# A nanobody against a putative bacterial pterin-4-alpha-carbinolamine dehydratase

The starting design is a 113-residue nanobody modelled against the helices and N-terminus of a putative bacterial pterin-4-alpha-carbinolamine dehydratase. All structures and binding effects here are computed, not measured, and may be mistaken.

Target: MARMNERQIAAALRSLRGWKRDGGSFRRTFRRKDFAAAMGFVQSVALLAERMDHHPDIDIRWNTVTLVLSTRSEGGITHRDVDLAERINSLS

Starting design: DVQLVESGGGLVQPGGSLRLSCAASESISGIILMAWYRQGPGEQRELVAVILKDGVADYADSVKGRFTISRDNAKNMVYLLMSNLRPEDTAVYYCNRLYGKPWGQGTQVTVSS

The two are predicted to dock like this:
């Protein structure tokens, strides 16, 4: 399916707790106890991403992980980004 | 795991209409994306339609304007209204959360004259 329009994105965000729109992407920052816990969280995200064949940009700063989701091939946000964001939220 | 039971398939003539139903074993009100997929003979399962928690929908180009997905979160039901059916719509239809597992048995739709 193609890139979502503005109405679809707004509707999805109402259900994506903690995620914010950042231009053509979804963004959320997660804080963990320490670096080891942050890396464990990143590993869980990586497993989800590989299963879905859809991968976030991941920024790791000590105990803080920022995830950015978009569909590069479509130039914006797709339902794959929504699904990945929902499943990432379920990891906590 | 949410168990899903698809129903409403059958034999229909080209140009006809059919309404598929999907009953979920647990609440779907918290699931953001529900979807219908189909798998034709010898083909891979393909995404046909998706619907957000609040009812906003999207469709594959091949069915746009002919199919309507809807959901009733209170009854844990998802529906697919198919209109102006064509032989190429012949497939087993499945519902699920987007990228969900496991799959139900599906419901067969056959469009032939």
């Amino acid at each position: 399916m193609a890139r979502m329009n503005e109405r679809q994105i707004a509707a999805a965000l109402r259900s994506l707790r903690g995620w914010k729109r950042d231009g053509g992407s979804f963004r959320r920052t997660f804080r963990r106890k320490d670096f080891a816990a942050a890396m464990g969280f990143v590993q869980s995200v990586a497993l989800l991403a590989e299963r879905m064949d859809h991968h976030p940009d991941i920024d790791i700063r000590w105990n803080t992980v920022t995830l950015v989701l978009s569909t590069r091939s479509e130039g914006g946000i797709t339902h794959r980004d929504v699904d990945l964001a929902e499943r990432i939220n379920s990891l906590s | 795991d949410v168990q899903l039971v698809e129903s409403g398939g059958g034999l229909v003539q080209p140009g006809g209409s059919l309404r598929l139903s999907c009953a979920a074993s647990e609440s779907i009100s918290g699931i953001i994306l529900m979807a219908w997929y189909r798998q034709g003979p010898g083909e891979q399962r393909e995404l046909v339609a998706v619907i957000l928690k609040d009812g906003v929908a999207d469709y594959a180009d091949s069915v746009k304007g002919r199919f309507t997905i809807s959901r009733d979160n209170a009854k844990n039901m998802v529906y697919l209204l198919m209109s102006n059916l064509r032989p190429e719509d012949t497939a087993v239809y499945y519902c699920n959360r987007l990228y969900g597992k496991p799959w139900g048995q599906g419901t067969q739709v056959t469009v032939s004259s």

Numbering runs sequentially along each chain and follows no antibody scheme. The binder's CDR2 lies along the target's Gln8, Ala11, Ala12 and Arg14, and joins framework Leu47 in contacting target Met1. CDR1 reaches from target Ser15 and Leu16 to the helix bearing His79, Val82, Asp83 and Glu86. CDR3 meets that same helix, including Arg80 and Arg87.

Every mutation is in the binder, and each design is built on the current lead, the best so far.

## 1. Positions 30 and 97

This design has histidine in place of Gly30 in CDR1 and proline in place of Arg97 in CDR3. The glycine grazes target Glu86, while the arginine forms a salt bridge with it, close to the like-charged Arg87.

The complex is likely much looser than with the current lead, which is still the starting design. No reliable pose emerges. Proline removes the charge and constrains the backbone, a plausible cause, though the histidine may contribute.

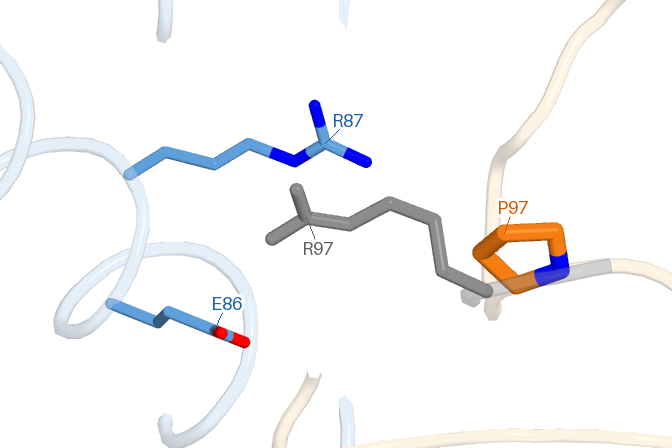
Proline in place of Arg97 near target Glu86 and Arg87, with the old side chain gray, the new one orange and target residues blue. Here and below, any dashes link polar atoms that lie close in one sampled model; the text counts only contacts that most of the models share.

## 2. Positions 30, 33 and 98

Here glutamine stands in place of Gly30, lysine in place of Leu33 and methionine in place of Leu98. Beside the glycine's light touch on target Glu86, both leucines rest on target His79 and Asp83. Leu33 also meets Val82, and the backbone of Leu98 hydrogen-bonds to Arg87.

The predicted effect on binding is strongly detrimental, and the binder cannot be placed with confidence. Burying a lysine against target Val82 could be costly, but the three mutations cannot be separated.

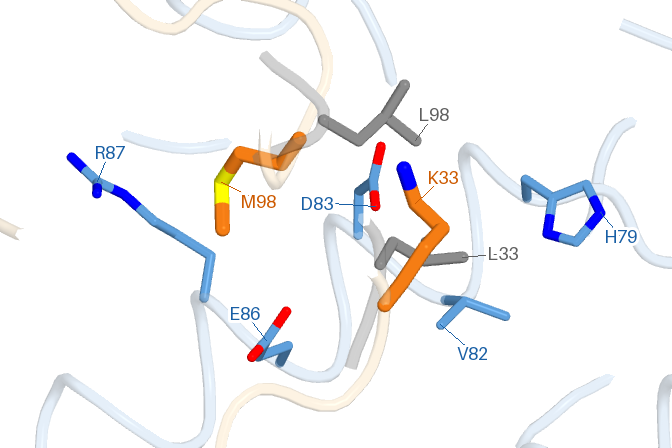
Lysine in place of Leu33 and methionine in place of Leu98, by target His79, Val82 and Asp83.

## 3. Positions 32 and 52

The mutations are valine in place of Ile32 and alanine in place of Leu52. Ile32 contacts target Ser15, Leu16 and Glu86, with a backbone hydrogen bond to the last. Leu52 covers target Ala11 and Ala12.

Introducing the pair sharply lowers predicted affinity and leaves the pose uncertain. Two small target alanines offer a flat, nonpolar surface, and an alanine on the binder may be too short to reach it.

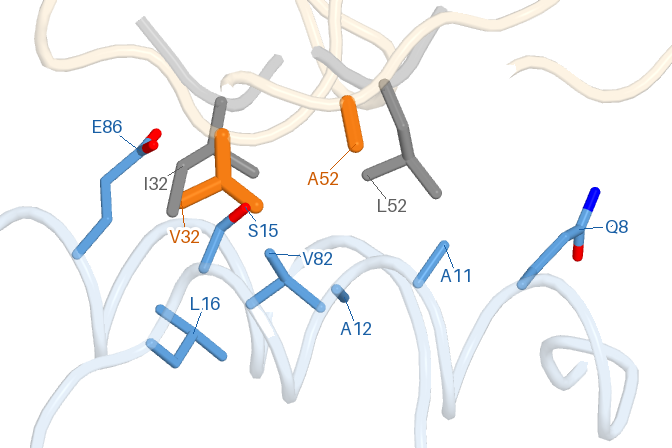
Valine in place of Ile32 and alanine in place of Leu52, with target Ala11, Ala12, Ser15, Leu16 and Glu86.

## 4. Positions 56 and 58

CDR2 receives isoleucine in place of Val56, which lies on target Gln8 and Ala11, and glutamine in place of Asp58, which lies on target Met1.

The prediction is a probable wash, and the lead stands. Ile56 additionally reaches target Arg7, while Gln58 keeps Met1 and hydrogen-bonds to the backbone of Ala2. These added contacts bring no evident net gain.

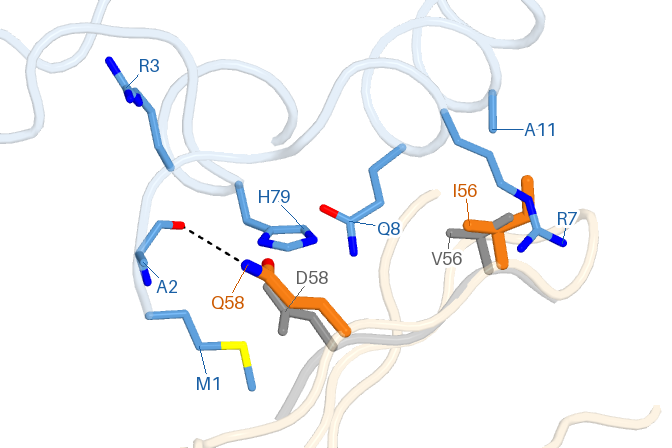
Isoleucine in place of Val56 and glutamine in place of Asp58, near target Met1, Ala2, Arg7 and Gln8.

## 5. Positions 32, 33 and 99

This design carries histidine in place of Ile32, tyrosine in place of Leu33 and tryptophan in place of Tyr99. The old CDR1 pair spans the target from Ser15 and Leu16 to His79, Val82, Asp83 and Glu86. Tyr99 rests on target Arg80 and Asp83, hydrogen-bonding to the arginine.

The variant is expected to bind about as tightly as the current lead and is not kept. His32 touches only target Glu86, Tyr33 adds a hydrogen bond to His79, and Trp99 lies on Met52 and Arg80. Binder Asp58 gains hydrogen bonds to target Gln8 and His79, but CDR2 loses its Arg14 salt bridge and some packing. Gains and losses appear to cancel.

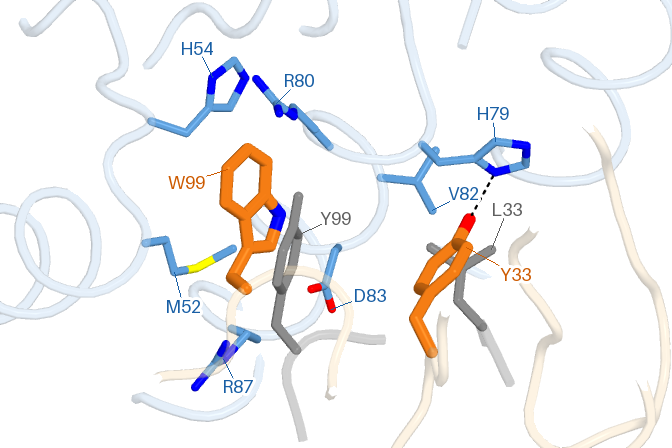
Tyrosine in place of Leu33 and tryptophan in place of Tyr99, with target Met52, His79, Arg80 and Asp83.

## 6. Positions 59 and 97

Phenylalanine goes in place of Tyr59, which only brushes target Met1, and glutamine in place of Arg97, the salt-bridge partner of target Glu86.

The variant is predicted to associate less readily than the current lead. Phe59 makes no lasting contact and Gln97 merely skims target Glu86 and Arg87, although binder Asp58 gains a hydrogen bond to His79. The missing salt bridge is the likelier cause, consistent with design 1.

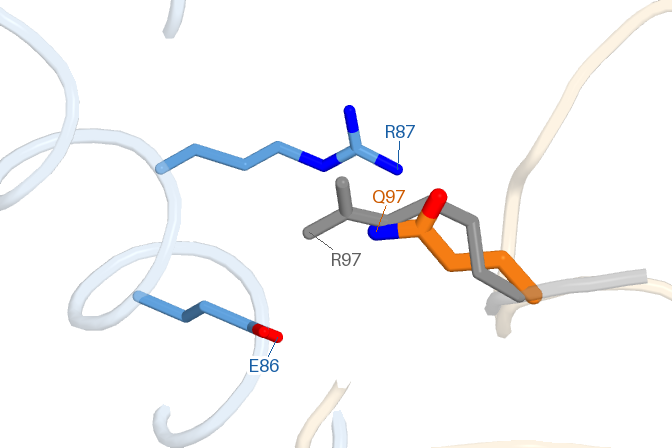
Glutamine in place of Arg97 beside target Glu86 and Arg87.

## 7. Positions 52, 59 and 99

The mutations are isoleucine in place of Leu52, arginine in place of Tyr59 and phenylalanine in place of Tyr99. The old residues respectively cover target Ala11 and Ala12, graze Met1, and contact Arg80 and Asp83.

The complex is likely no tighter or looser than the current lead's, so nothing carries forward. Ile52 keeps both alanines and adds target Gln8, and Arg59 has no steady partner. Phe99 adds packing on target Met1 but cannot hydrogen-bond to Arg80, suggesting that bond is dispensable. The hydrogen bond to target Gln8 passes from binder Ala57 to Asp58.

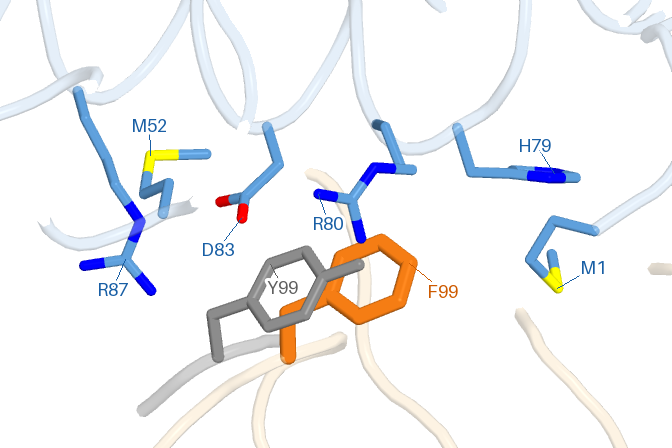
Phenylalanine in place of Tyr99 near target Met1, Arg80 and Asp83.

## 8. Position 56

The only mutation is isoleucine in place of Val56, whose neighbours are target Gln8 and Ala11.

Its computed effect on binding is neutral, and valine stays. Isoleucine keeps Gln8 and trades Ala11 for Arg7, so the extra carbon seems to shift the contact without improving it.

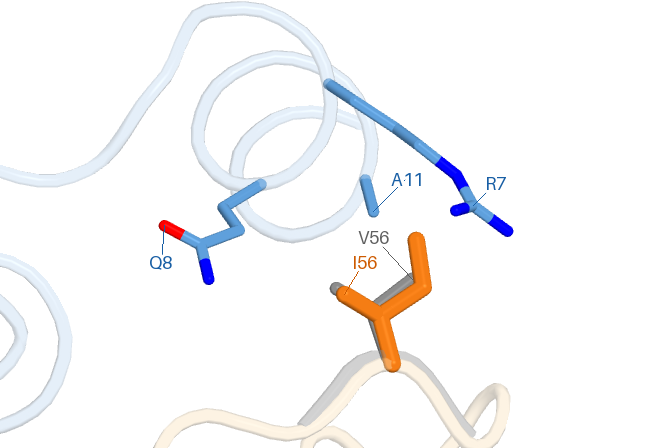
Isoleucine in place of Val56 with target Arg7, Gln8 and Ala11.

## 9. Positions 58 and 99

This design combines glutamine in place of Asp58, which touches target Met1, with aspartate in place of Tyr99, which contacts target Arg80 and Asp83.

Introducing both raises predicted affinity, and this becomes the current lead. Gln58 rests on target Met1 and Gln8 and hydrogen-bonds to the backbone of Ala2 and Arg3. Asp99 forms a salt bridge with target Arg80, despite the nearby negative Asp83. Since glutamine brings no net gain in design 4, the aspartate or the combination may be responsible.

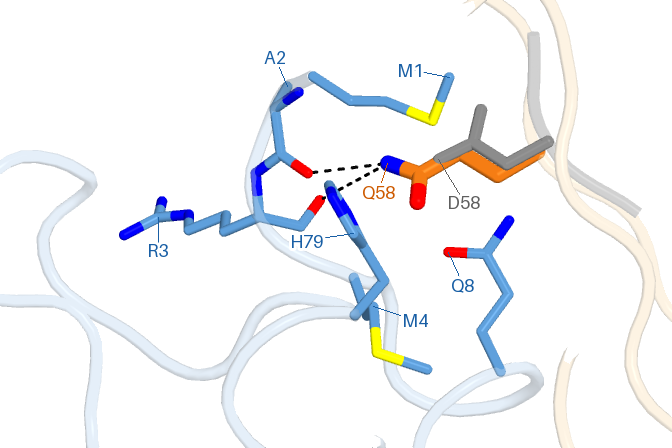
Glutamine in place of Asp58 beside target Met1, Ala2, Arg3 and Gln8.

## 10. Positions 54 and 99

Threonine goes in place of both Asp54 and Asp99, which form salt bridges with target Arg14 and Arg80, respectively.

The prediction is a probable impairment, and both aspartates stay. Thr54 only skims target Ala11 and Ser15, while Thr99 hydrogen-bonds to Asp83 and Arg87. Those neutral bonds apparently cannot make up for two ion pairs, though the share of each loss is unknown.

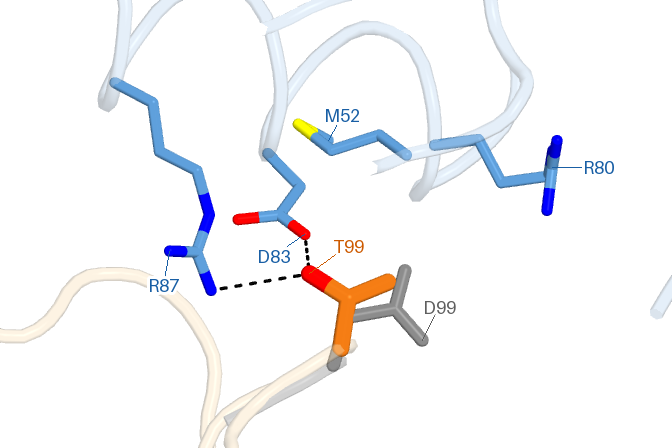
Threonine in place of Asp99 with target Arg80, Asp83 and Arg87.

## 11. Position 98

This design has phenylalanine in place of Leu98, which lies on target His79 and Asp83 and makes a backbone hydrogen bond to Arg87.

The variant is predicted to bind more tightly than the current lead and replaces it. The ring keeps His79 and Asp83 and extends to target Arg80. Broader packing probably outweighs the backbone hydrogen bond, which is no longer seen.

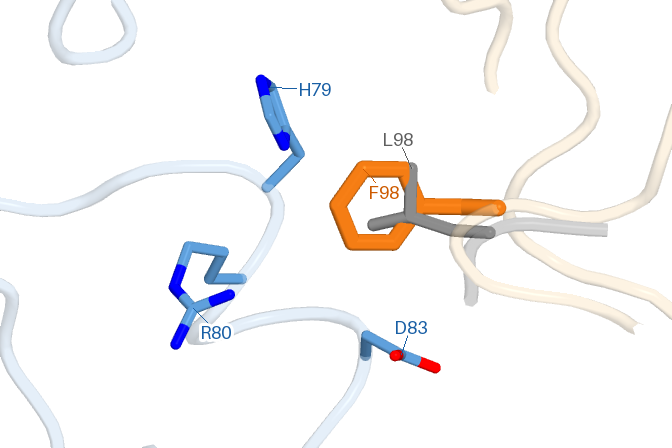
Phenylalanine in place of Leu98 against target His79, Arg80 and Asp83.

## 12. Positions 33, 52 and 56

The mutations are tyrosine in place of Leu33, tryptophan in place of Leu52 and serine in place of Val56. Leu33 rests on target His79, Val82 and Asp83. The other two share target Gln8 and Ala11, with Leu52 also on Ala12.

The variant is expected to associate far less readily than the current lead, and no dependable pose is found. Tyr33 is accommodated in design 5, so suspicion falls on CDR2, where tryptophan may crowd the target helix and serine gives up nonpolar contact.

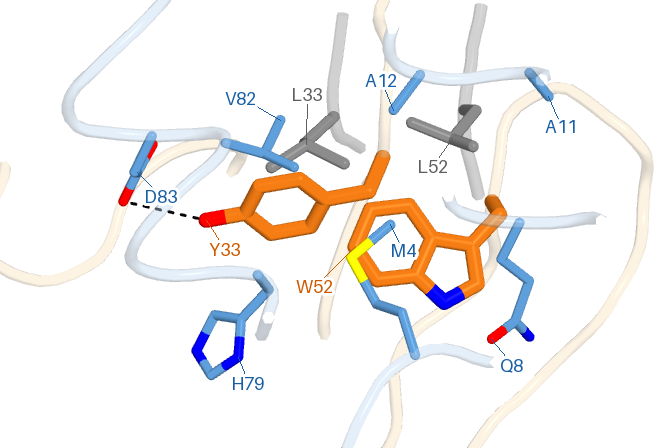
Tyrosine in place of Leu33 and tryptophan in place of Leu52, near target Ala11, Ala12, His79 and Val82.

## 13. Positions 32 and 57

Lysine goes in place of Ile32, which contacts target Ser15, Leu16 and Glu86, and asparagine in place of Ala57, whose backbone hydrogen-bonds to target Gln8.

The complex is likely far looser than with the current lead, and its arrangement is unresolved. Although target Glu86 offers an opposite charge, lysine may be too long for this site. The asparagine could also be responsible.

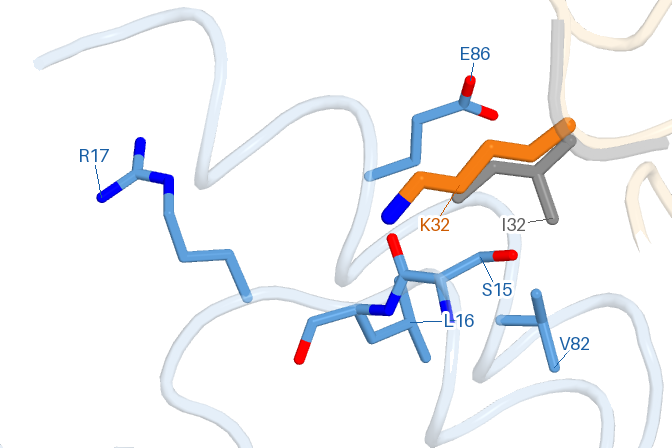
Lysine in place of Ile32, overlaid on the lead's pose with target Ser15, Leu16 and Glu86.

## 14. Positions 57, 98 and 101

This design has proline in place of Ala57, isoleucine in place of Phe98 and glutamate in place of Lys101. Ala57 bonds through its backbone to target Gln8, Phe98 covers target His79, Arg80 and Asp83, and Lys101 has no consistent contact.

The predicted effect on binding is favorable, and all three enter the current lead. Pro57 keeps the Gln8 bond. Ile98 gives up target Arg80 but regains the backbone bond to Arg87, Glu101 finds no steady partner, and binder Val50 loses a contact with target His79. The contacts do not clearly explain the gain. Proline may stiffen CDR2, or glutamate may suit the target's many arginines at a distance.

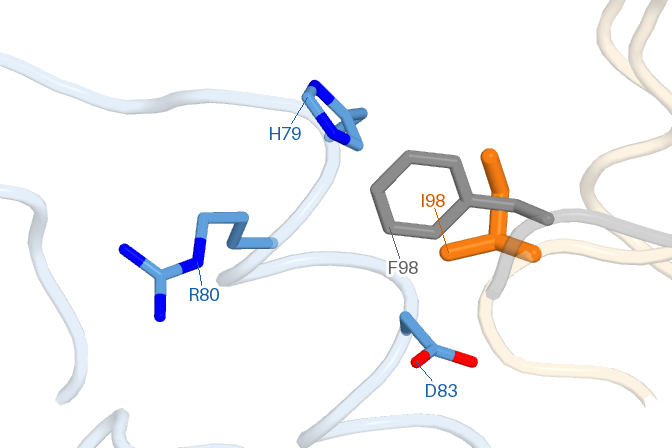
Isoleucine in place of Phe98 with target His79, Arg80 and Asp83.

## 15. Positions 30, 32 and 57

Here histidine stands in place of Gly30, tyrosine in place of Ile32 and serine in place of Pro57. The first two sit by target Glu86, Ile32 also meets Ser15 and Leu16, and Pro57 bonds to target Gln8.

Introducing them greatly lowers predicted affinity, with no trustworthy pose. Added bulk in CDR1 is one possibility. Every design replacing Gly30 has fared this way, though always alongside other mutations.

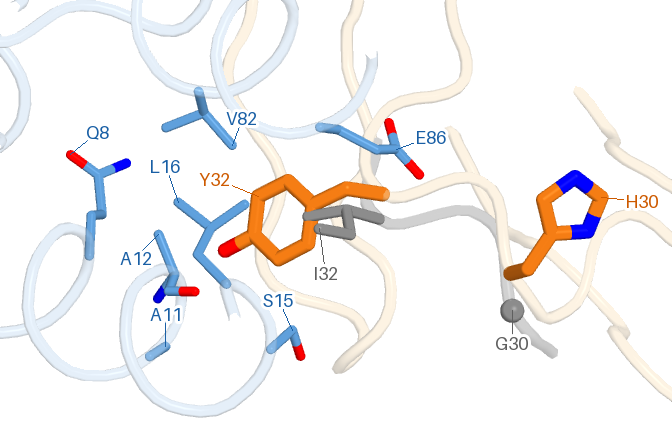
Histidine in place of Gly30 and tyrosine in place of Ile32, near target Ser15, Leu16 and Glu86.

## 16. Position 58

The single mutation is aspartate in place of Gln58, restoring the starting residue. Glutamine lies on target Met1 and Gln8 and hydrogen-bonds to the backbone of Ala2.

The prediction is a probable, large impairment, so glutamine stays. Asp58 touches target Met1, Gln8 and His79 but loses the Ala2 bond, and binder Ile98 comes off His79. Glutamine's longer reach and hydrogen-bond-donating amide probably suit the target's N-terminal backbone. Given design 4, its value seems to depend on the rest of the binder.

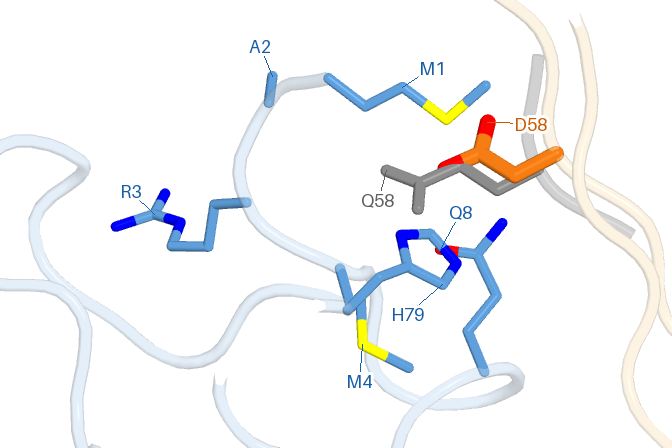
Aspartate in place of Gln58 with target Met1, Ala2, Gln8 and His79.

## 17. Positions 32 and 100

The mutations are valine in place of Ile32, which contacts target Ser15, Leu16 and Glu86, and aspartate in place of Gly100, which grazes target Arg87.

The variant is predicted to bind more tightly than the current lead and takes over. Val32 loses Leu16 but keeps its other contacts, including the backbone bond to Glu86. Asp100 forms a salt bridge with target Arg87, while binder Asp99 loses a backbone bond to that arginine and its unfavorable proximity to Asp83. The new ion pair is a plausible, though not isolated, cause. Valine's presence here also points toward Ala52 as the trouble in design 3.

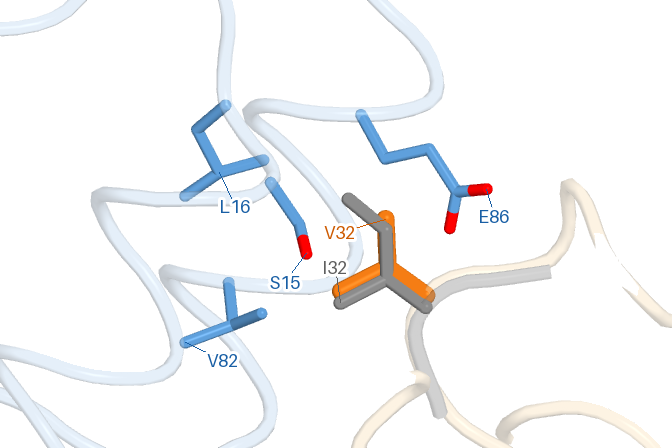
Valine in place of Ile32 with target Ser15, Leu16 and Glu86.

## 18. Positions 54, 57 and 98

This design has glycine in place of Asp54, threonine in place of Pro57 and tyrosine in place of Ile98. Asp54 pairs with target Arg14, the backbones of Pro57 and Ile98 bond to target Gln8 and Arg87, and Ile98 also rests on His79 and Asp83.

The variant is expected to associate much less readily than the current lead and is set aside. Gly54 has no lasting contact, Thr57 keeps the Gln8 bond, and Tyr98 covers target His79, Arg80 and Asp83 without the Arg87 bond. Phenylalanine packs similarly and helps in design 11, so losing the salt bridge or the proline seems the likelier cause.

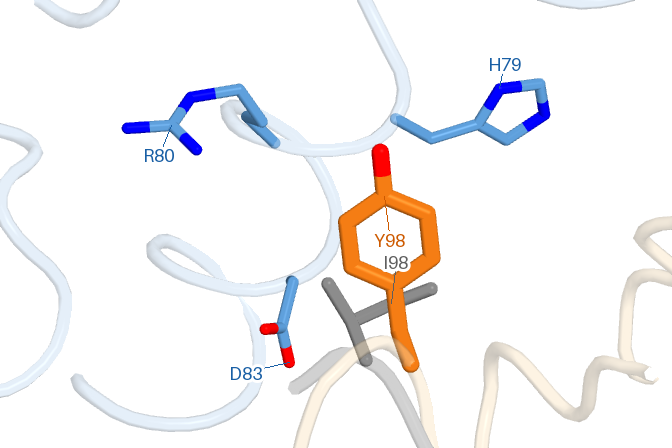
Tyrosine in place of Ile98 against target His79, Arg80 and Asp83.

## What this target wants from a binder

Design 17 is the best overall, with a confidently modelled interface and far stronger predicted binding than the start. It carries Val32, Pro57, Gln58, Ile98, Asp99, Asp100 and Glu101.

Final design: DVQLVESGGGLVQPGGSLRLSCAASESISGIVLMAWYRQGPGEQRELVAVILKDGVPQYADSVKGRFTISRDNAKNMVYLLMSNLRPEDTAVYYCNRIDDEPWGQGTQVTVSS

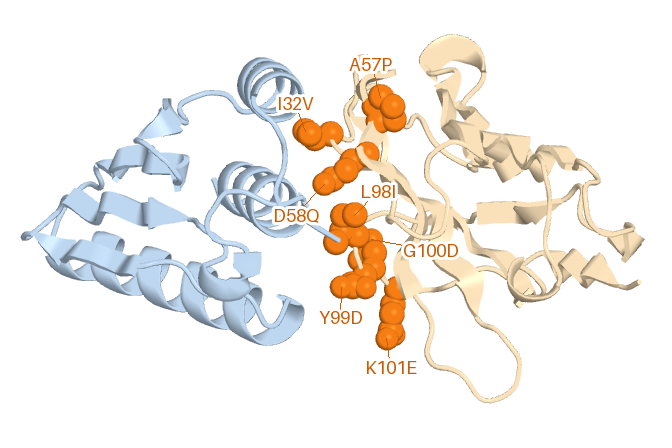
The whole final complex, with the target pale blue, the binder pale orange and side chains that differ from the start as orange spheres.

The predictions favor medium-sized nonpolar side chains along the target's helices. On the binder, that means valine or isoleucine at 32 and 56, leucine or isoleucine at 52 over target Ala11 and Ala12, and leucine at 33 over target His79, Val82 and Asp83. Position 98 suits isoleucine or phenylalanine. At the target's N-terminus, binder Leu47 and Val50 cover Met1, while Gln58, the best-supported single choice, bonds to the backbone of Ala2. Its neighbour Pro57 holds target Gln8.

Around this packing, the predictions favor matched charges: binder Asp54 with target Arg14, Arg97 with target Glu86, and Asp100 with target Arg87. Asp99 and Glu101 arrive in improved designs, but neither is among the final model's main contacts.

The predictions disfavor aspartate at 58 in the improved binder and, on evidence from combined mutations, removing the charge at 54 or 97, replacing Gly30, putting lysine at 32 or 33, and making position 52 much smaller or larger.